Student: The target is the chloroplastic 30S ribosomal protein S8.

Target sequence: MVRISVLADALKTMYNAERKGKRQVLIRPASKVVIKFLQLMQKHGYIGEFEYVDDHRAGKIVVELNGRLNKCGVISPRYDIVHSQIEDWIGRLLPSRQFGMIVLTTSAGIMDHEEARRKRVGGKVLGFFY

Starting minibinder: SDPEMVRMVRELVKQFGGNLQLLAFLAVMLAAKMYIEKGIEREEVIREVESLLSDDQRKEFQEHLD

Computed backbone of the complex, before any changes:
Amino acid sequence: MVRISVLADALKTMYNAERKGKRQVLIRPASKVVIKFLQLMQKHGYIGEFEYVDDHRAGKIVVELNGRLNKCGVISPRYDIVHSQIEDWIGRLLPSRQFGMIVLTTSAGIMDHEEARRKRVGGKVLGFFY
Amino acid sequence: SDPEMVRMVRELVKQFGGNLQLLAFLAVMLAAKMYIEKGIEREEVIREVESLLSDDQRKEFQEHLD
């Protein structure tokens, strides 16, 4: 299995839990990519606190849900943001206000589109949350 | 239909009609913008996008909206 399918499953689990009105959700496994994605969602206030739980295997993450997450997911295939002209649309549709975020993989790491713009790095679209 | 909304929808489908998952994400963002700026309901924007898709594309697009 590719690591992107792990992220896609984790985000689907979170989305389903939020739709059901749950206040917590358990995510497994606790991969680095999943944790970084959660950090971005928390930074922008779409989820509450989350905690790593060592289960002596791949780990688990308990995530607090706050009712602010409408949807999240992985976008496949991963388009180059410059080649796909997505950057222009991001600027028109996702200003720095609360319309959601695109998450990118870049040479400088996984980051949201605002950080990528500030750092003047390109990358490939990984996913979104809103 | 609002002419600016129609023009933006047509441009969006032209550029991203080949990736219905990305199109669905961007269409939702466009709908949010149109609602805030012009009071246009999300369903109106989504119907406009769907009007430019084939039946098979529309089915896949709708799956990504859910």

Tutor: Every structure and every statement about binding here comes from computational prediction, not measurement.

Student: What does G18Q do to the starting binder?

Tutor: It is predicted to leave the stability of the complex about the same. G18, in a binder loop, only grazes the target's Y79, and the glutamine finds no lasting partner. Elsewhere, the binder's D66 gains a backbone hydrogen bond to target Y15, while its L65 loses one to target K71. The starting design remains the current lead.

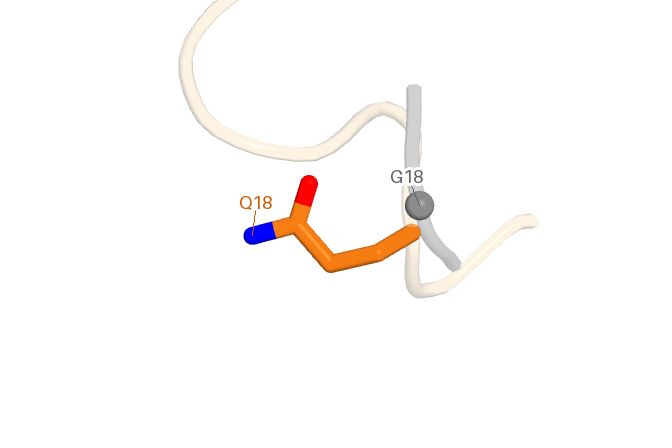
G18Q, with no target residue near enough to draw; in the close-ups, the old side chain is gray, the new one orange and target residues blue. Only one of the repeated predictions is pictured each time, with dashes for its possible hydrogen bonds; some don't hold up in repeat predictions, and the text doesn't count them.

Student: What about H64F?

Tutor: This variant is expected to be a stronger binder, and it becomes the current lead. Position 64, in the binder's fourth helix, hydrogen-bonds to target K71 through its backbone with either residue. Farther off, binder Q15 gains a hydrogen bond to target Q85. Phenylalanine is more hydrophobic than histidine and might help the binder's own packing, but the contacts at 64 don't explain the gain.

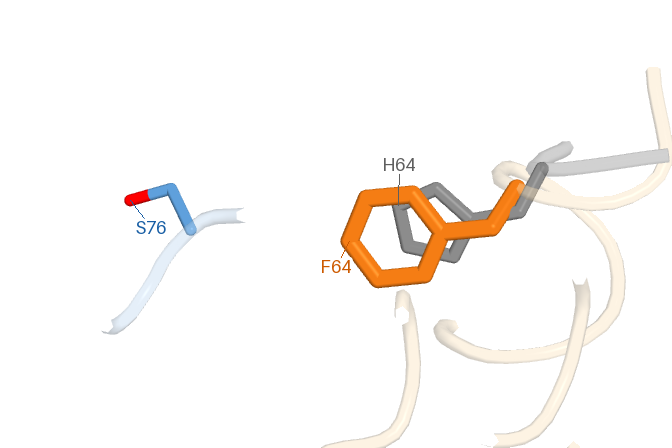
H64F, shown with target S76.

Student: How does K33R compare with that lead?

Tutor: It is predicted to destabilize the complex, so K33 stays. In the current lead, this lysine of the second helix just brushes the target's R92 and L93, whereas arginine lies against L93 and P95. The extra contact doesn't account for the loss. One possibility is that a bulky, charged guanidinium group is poorly suited to those nonpolar neighbors.

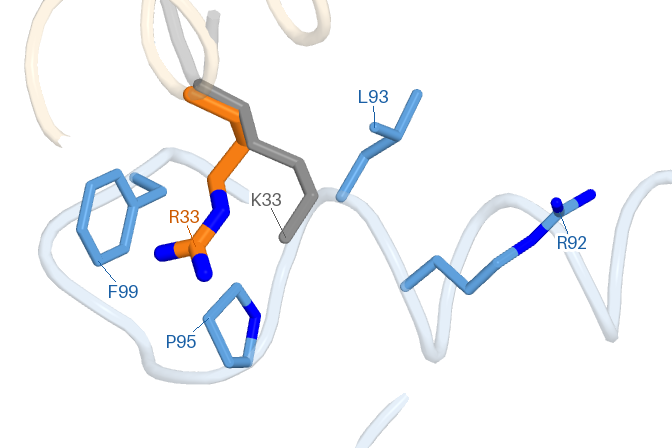
K33R, with target R92, L93, P95 and F99.

Student: And N19R?

Tutor: Expect a much weaker binder, one we don't keep. N19, in the loop before the binder's second helix, hydrogen-bonds to the backbone of target P77 and rests against Y79. With arginine, the predictions give no reliable placement for the binder, so its new contacts are unknown. I would infer that a short amide fits this target loop, while a long, positive side chain does not, particularly with the target's R78 nearby.

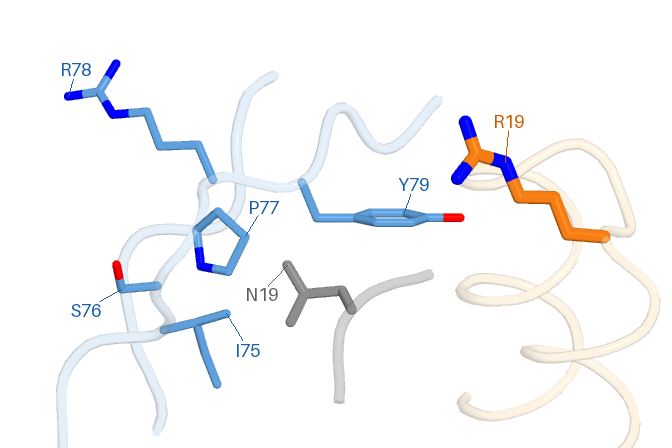
N19R laid onto the earlier design's pose, with target I75, S76, P77, R78 and Y79.

Student: What happens with I36R?

Tutor: The variant is expected to bind about as well as the current lead, and it is not adopted. Isoleucine and arginine both lean on the target's F99 from the binder's second helix. Arginine's long hydrocarbon stem can cover an aromatic ring, so it may simply be doing the same job here.

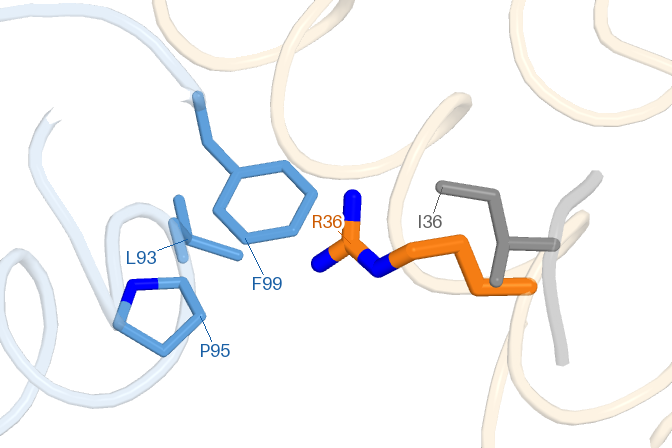
I36R, with target L93, P95 and F99.

Student: What about Q15G/Q21G/A32R together?

Tutor: The combination is predicted to stabilize the complex, and all three mutations enter the current lead. Q15, in the binder's first helix, had hydrogen bonds to the target's Y79, Q85 and W89, and glycine keeps no steady contact. Q21, in the second helix, bonded to the backbone of target V74 and S76 and lay against I75; glycine only skims I75 and S76. A32 had no regular partner, but arginine reaches target F99, covering its side chain and hydrogen-bonding to its backbone.

Student: Which mutation deserves the credit?

Tutor: They came together, so we can't say. The rest of the interface also adjusts: binder F25 now meets target I75, while the binder loses V28's packing against Y130, I36's against F99 and F64's backbone bond to K71. Evidently the glutamines' hydrogen bonds are dispensable in this combination.

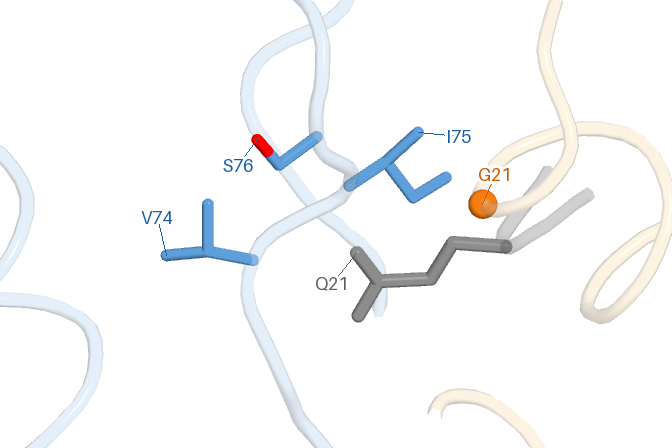
Q21G, with target V74, I75 and S76.

Student: How does L30V fare?

Tutor: It is predicted to destabilize the complex severely, and L30 is retained. Both residues touch the target's L93 from the second helix. With valine, however, binder F16 and L22 lose their hold on target I86, and binder K33 comes off L93. Valine is shorter, branches closer to the backbone and is less comfortable in a helix, so it may disturb how the whole hydrophobic face sits.

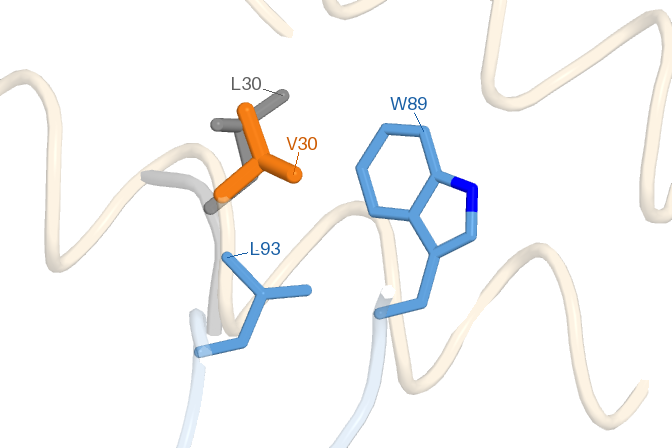
L30V, with target W89 and L93.

Student: And V28T?

Tutor: No real change in the stability of the complex is predicted, so the lead stays as it is. Valine and threonine have similar shapes, and at this position in the second helix each makes only glancing contact with target Y130. There seems to be little at stake in swapping a methyl for a hydroxyl.

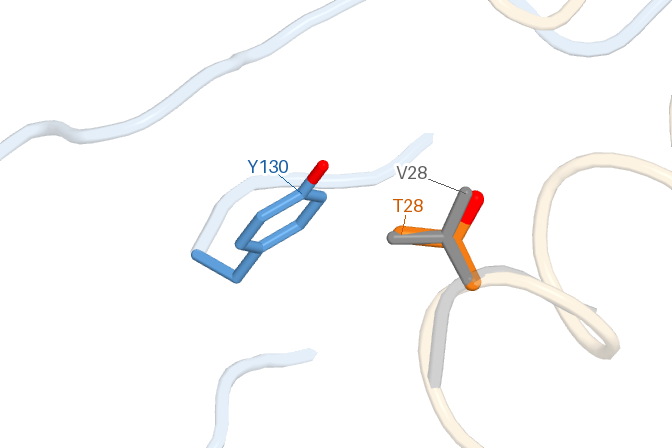
V28T, with target Y130.

Student: What does I36R do in the lead as it now stands?

Tutor: This time the variant is expected to be a stronger binder, and it becomes the current lead. Here I36 hardly reaches the target's F99, and arginine restores that contact. Binder R32 shifts its packing from F99 to target Y130, binder V28 settles against Y130 too, and F64 regains its backbone bond to target K71.

Student: Why would the same mutation behave differently?

Tutor: Earlier, isoleucine already covered F99, so arginine probably had little to add. After Q15G/Q21G/A32R that contact had faded, and a longer side chain could plausibly bridge the gap. A mutation's value depends on the sequence around it.

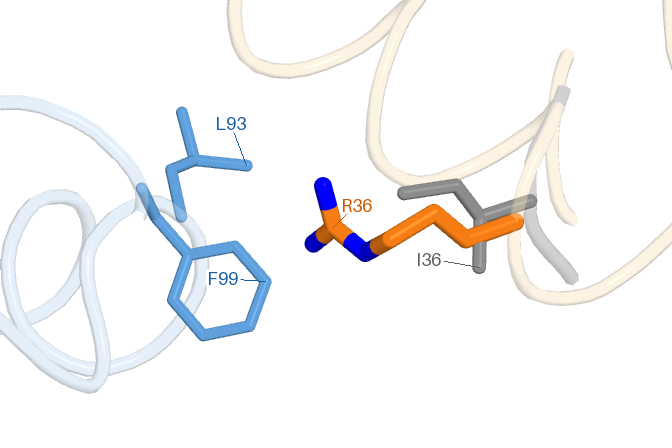
I36R, with target L93 and F99.

Student: What about D66E?

Tutor: It is predicted neither to stabilize nor to destabilize the complex appreciably, and D66 stays. This is the binder's last residue, and it hydrogen-bonds to target K71 through its backbone in both versions. Lengthening the acidic side chain leaves that bond and the charge intact, which probably explains the indifference.

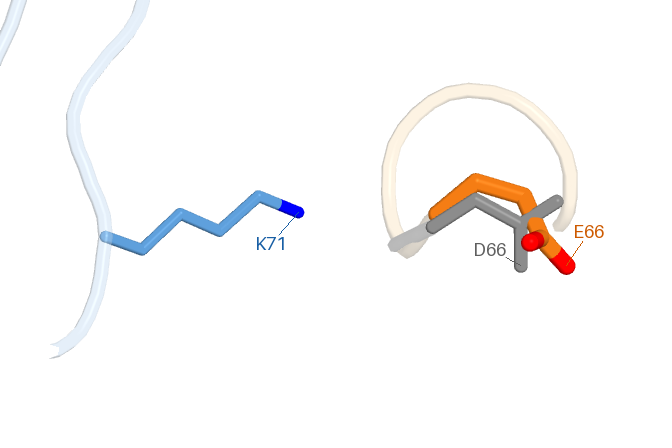
D66E, with target K71.

Student: How does M29F turn out?

Tutor: A far weaker binder is expected, so we keep methionine. From the middle of the second helix, M29 nestles among the target's L93, L94 and Y130. Phenylalanine touches those and F99 as well, so lost contacts are not the explanation. My inference is that flexible methionine molds itself to this space, while a broad, rigid ring crowds it.

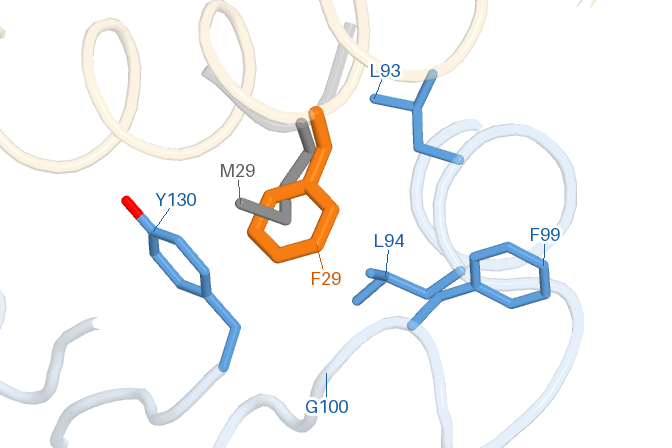
M29F, with target L93, L94, F99, G100 and Y130.

Student: And V28T in the present background?

Tutor: Again the variant is expected to be neither a stronger nor a weaker binder, and it is left out. V28 now sits properly against target Y130, and threonine reduces that to a light touch. Since the prediction hardly moves, this contact appears to contribute little.

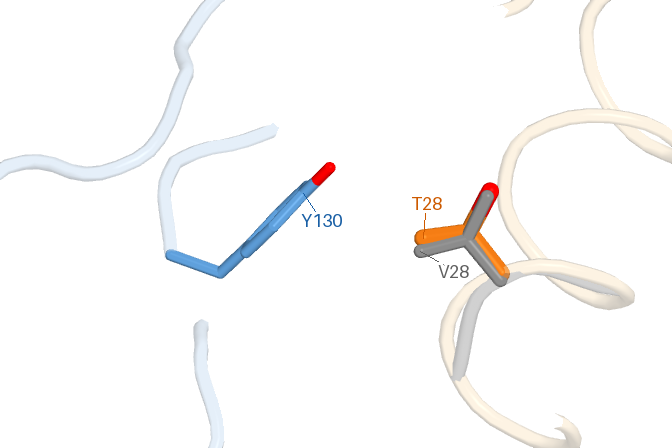
V28T, with target Y130.

Student: What do K14R/Y35E/K59R do?

Tutor: Together they leave the predicted stability of the complex essentially unchanged, and none is carried forward. They lie in the binder's first, second and fourth helices, with no steady target contact before or after. The salt bridge between binder E11 and target R92 disappears without an evident net cost, though we can't tell which mutation removes it.

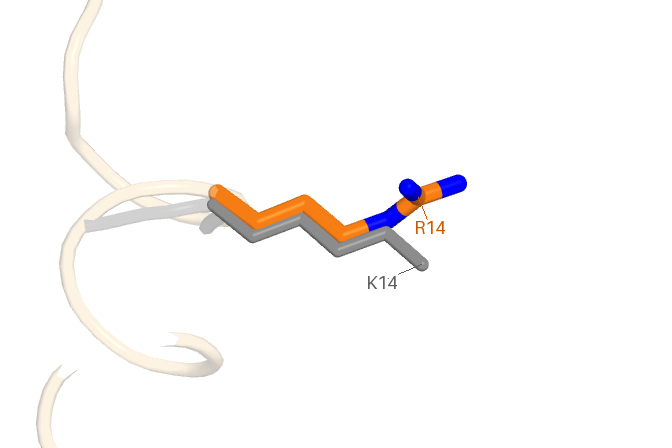
K14R, with no target residue close enough to appear.

Student: What about Q62E?

Tutor: Expect a binder of similar strength, so the current lead holds. Neither residue at this position in the fourth helix engages the target consistently, and the added negative charge finds no steady partner there.

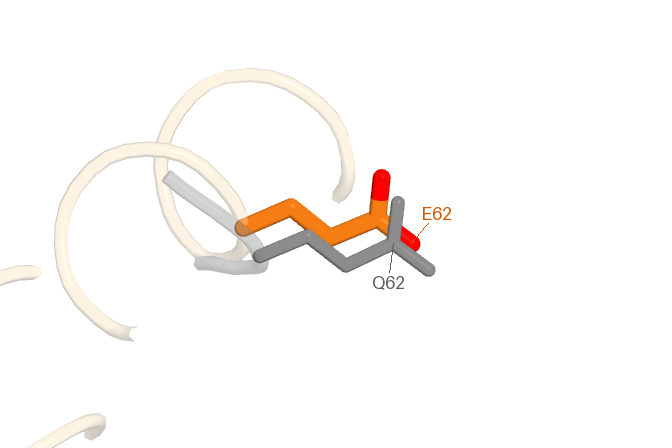
Q62E, with no target residue within drawing range.

Student: And D55P?

Tutor: The complex is predicted to be about as stable as before, and D55 is kept. Neither residue has a lasting target contact. Proline often disrupts helices, but position 55 is at the beginning of the binder's fourth helix, where its ring is usually easier to accommodate.

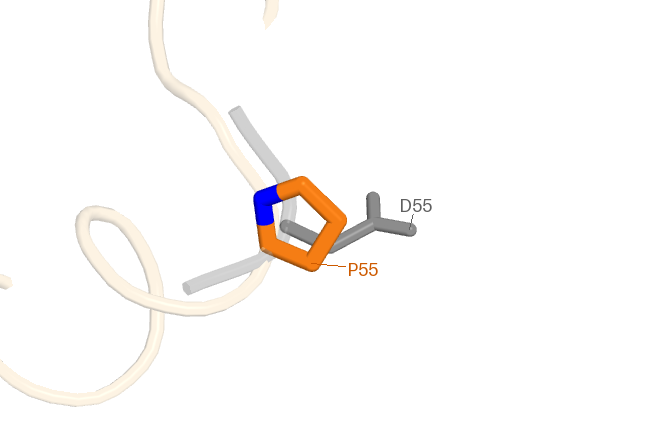
D55P, with no target residue near enough to show.

Student: How do G17A/R42P/E43D fare?

Tutor: This variant is expected to be an equally good binder, more or less, and it doesn't replace the lead. Position 17 is in a binder loop, and 42 and 43 are in the third helix. None holds on to the target in either form, which fits the small effect.

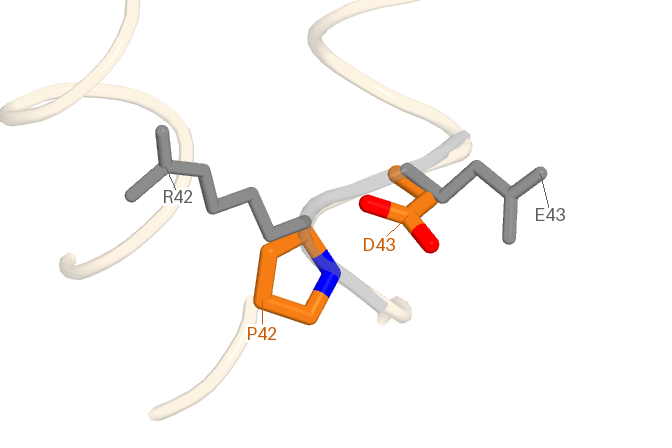
R42P/E43D, with no target residue close enough to draw.

Student: What happens with R32F?

Tutor: It is predicted to destabilize the complex sharply, so R32 stays. Phenylalanine still lies against the target's Y130, but it cannot donate the hydrogen bond that arginine makes to the backbone of target F99. That suggests the polar tip matters and that packing alone cannot replace it, although the ring's different shape may also contribute.

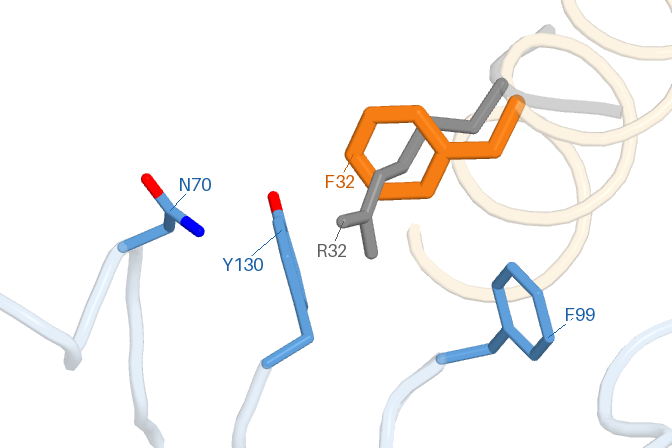
R32F, with target N70, F99 and Y130.

Student: Which design is best overall?

Tutor: The one carrying Q15G/Q21G/A32R/I36R/H64F. It is expected to be a much stronger binder than the starting design, and its interface is predicted with confidence.

Final sequence: SDPEMVRMVRELVKGFGGNLGLLAFLAVMLARKMYREKGIEREEVIREVESLLSDDQRKEFQEFLD

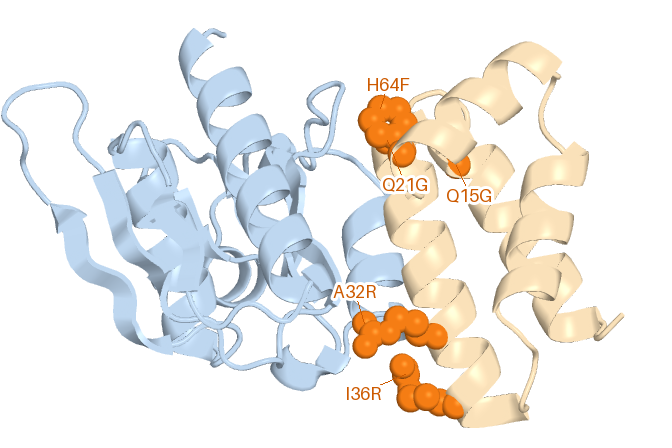
The whole final complex, with the target pale blue, the binder pale orange and side chains that differ from the start as orange spheres.

Student: So what does this target want from a binder?

Tutor: The predictions favor a broad hydrophobic face with polar anchors at its edges. The binder's M8, L12 and F16 cover target W89, and its F16 and L22 meet target Y79 and I86. Binder F25 sits among the target's I75, L94, I102, F128 and Y130, while binder L26, M29 and L30 gather around target L93. Shape matters on this face: flexible methionine is favored over phenylalanine at 29, and leucine over valine at 30.

At the edges, they favor asparagine at binder position 19, bonding to the backbone of target P77, and arginine at 32, bonding to the backbone of target F99. Once Q15G/Q21G/A32R are present, arginine at 36 is preferred for reaching the F99 ring. Binder residues 64 to 66 hold target K71 through their backbone, with phenylalanine preferred to histidine at 64.

They also argue against arginine at binder positions 19 and 33 and phenylalanine at 32, and they show little to gain from the mutations tried away from the interface. Extra contact alone is a poor guide, since K33R and M29F both touch more of the target and are both expected to be weaker binders.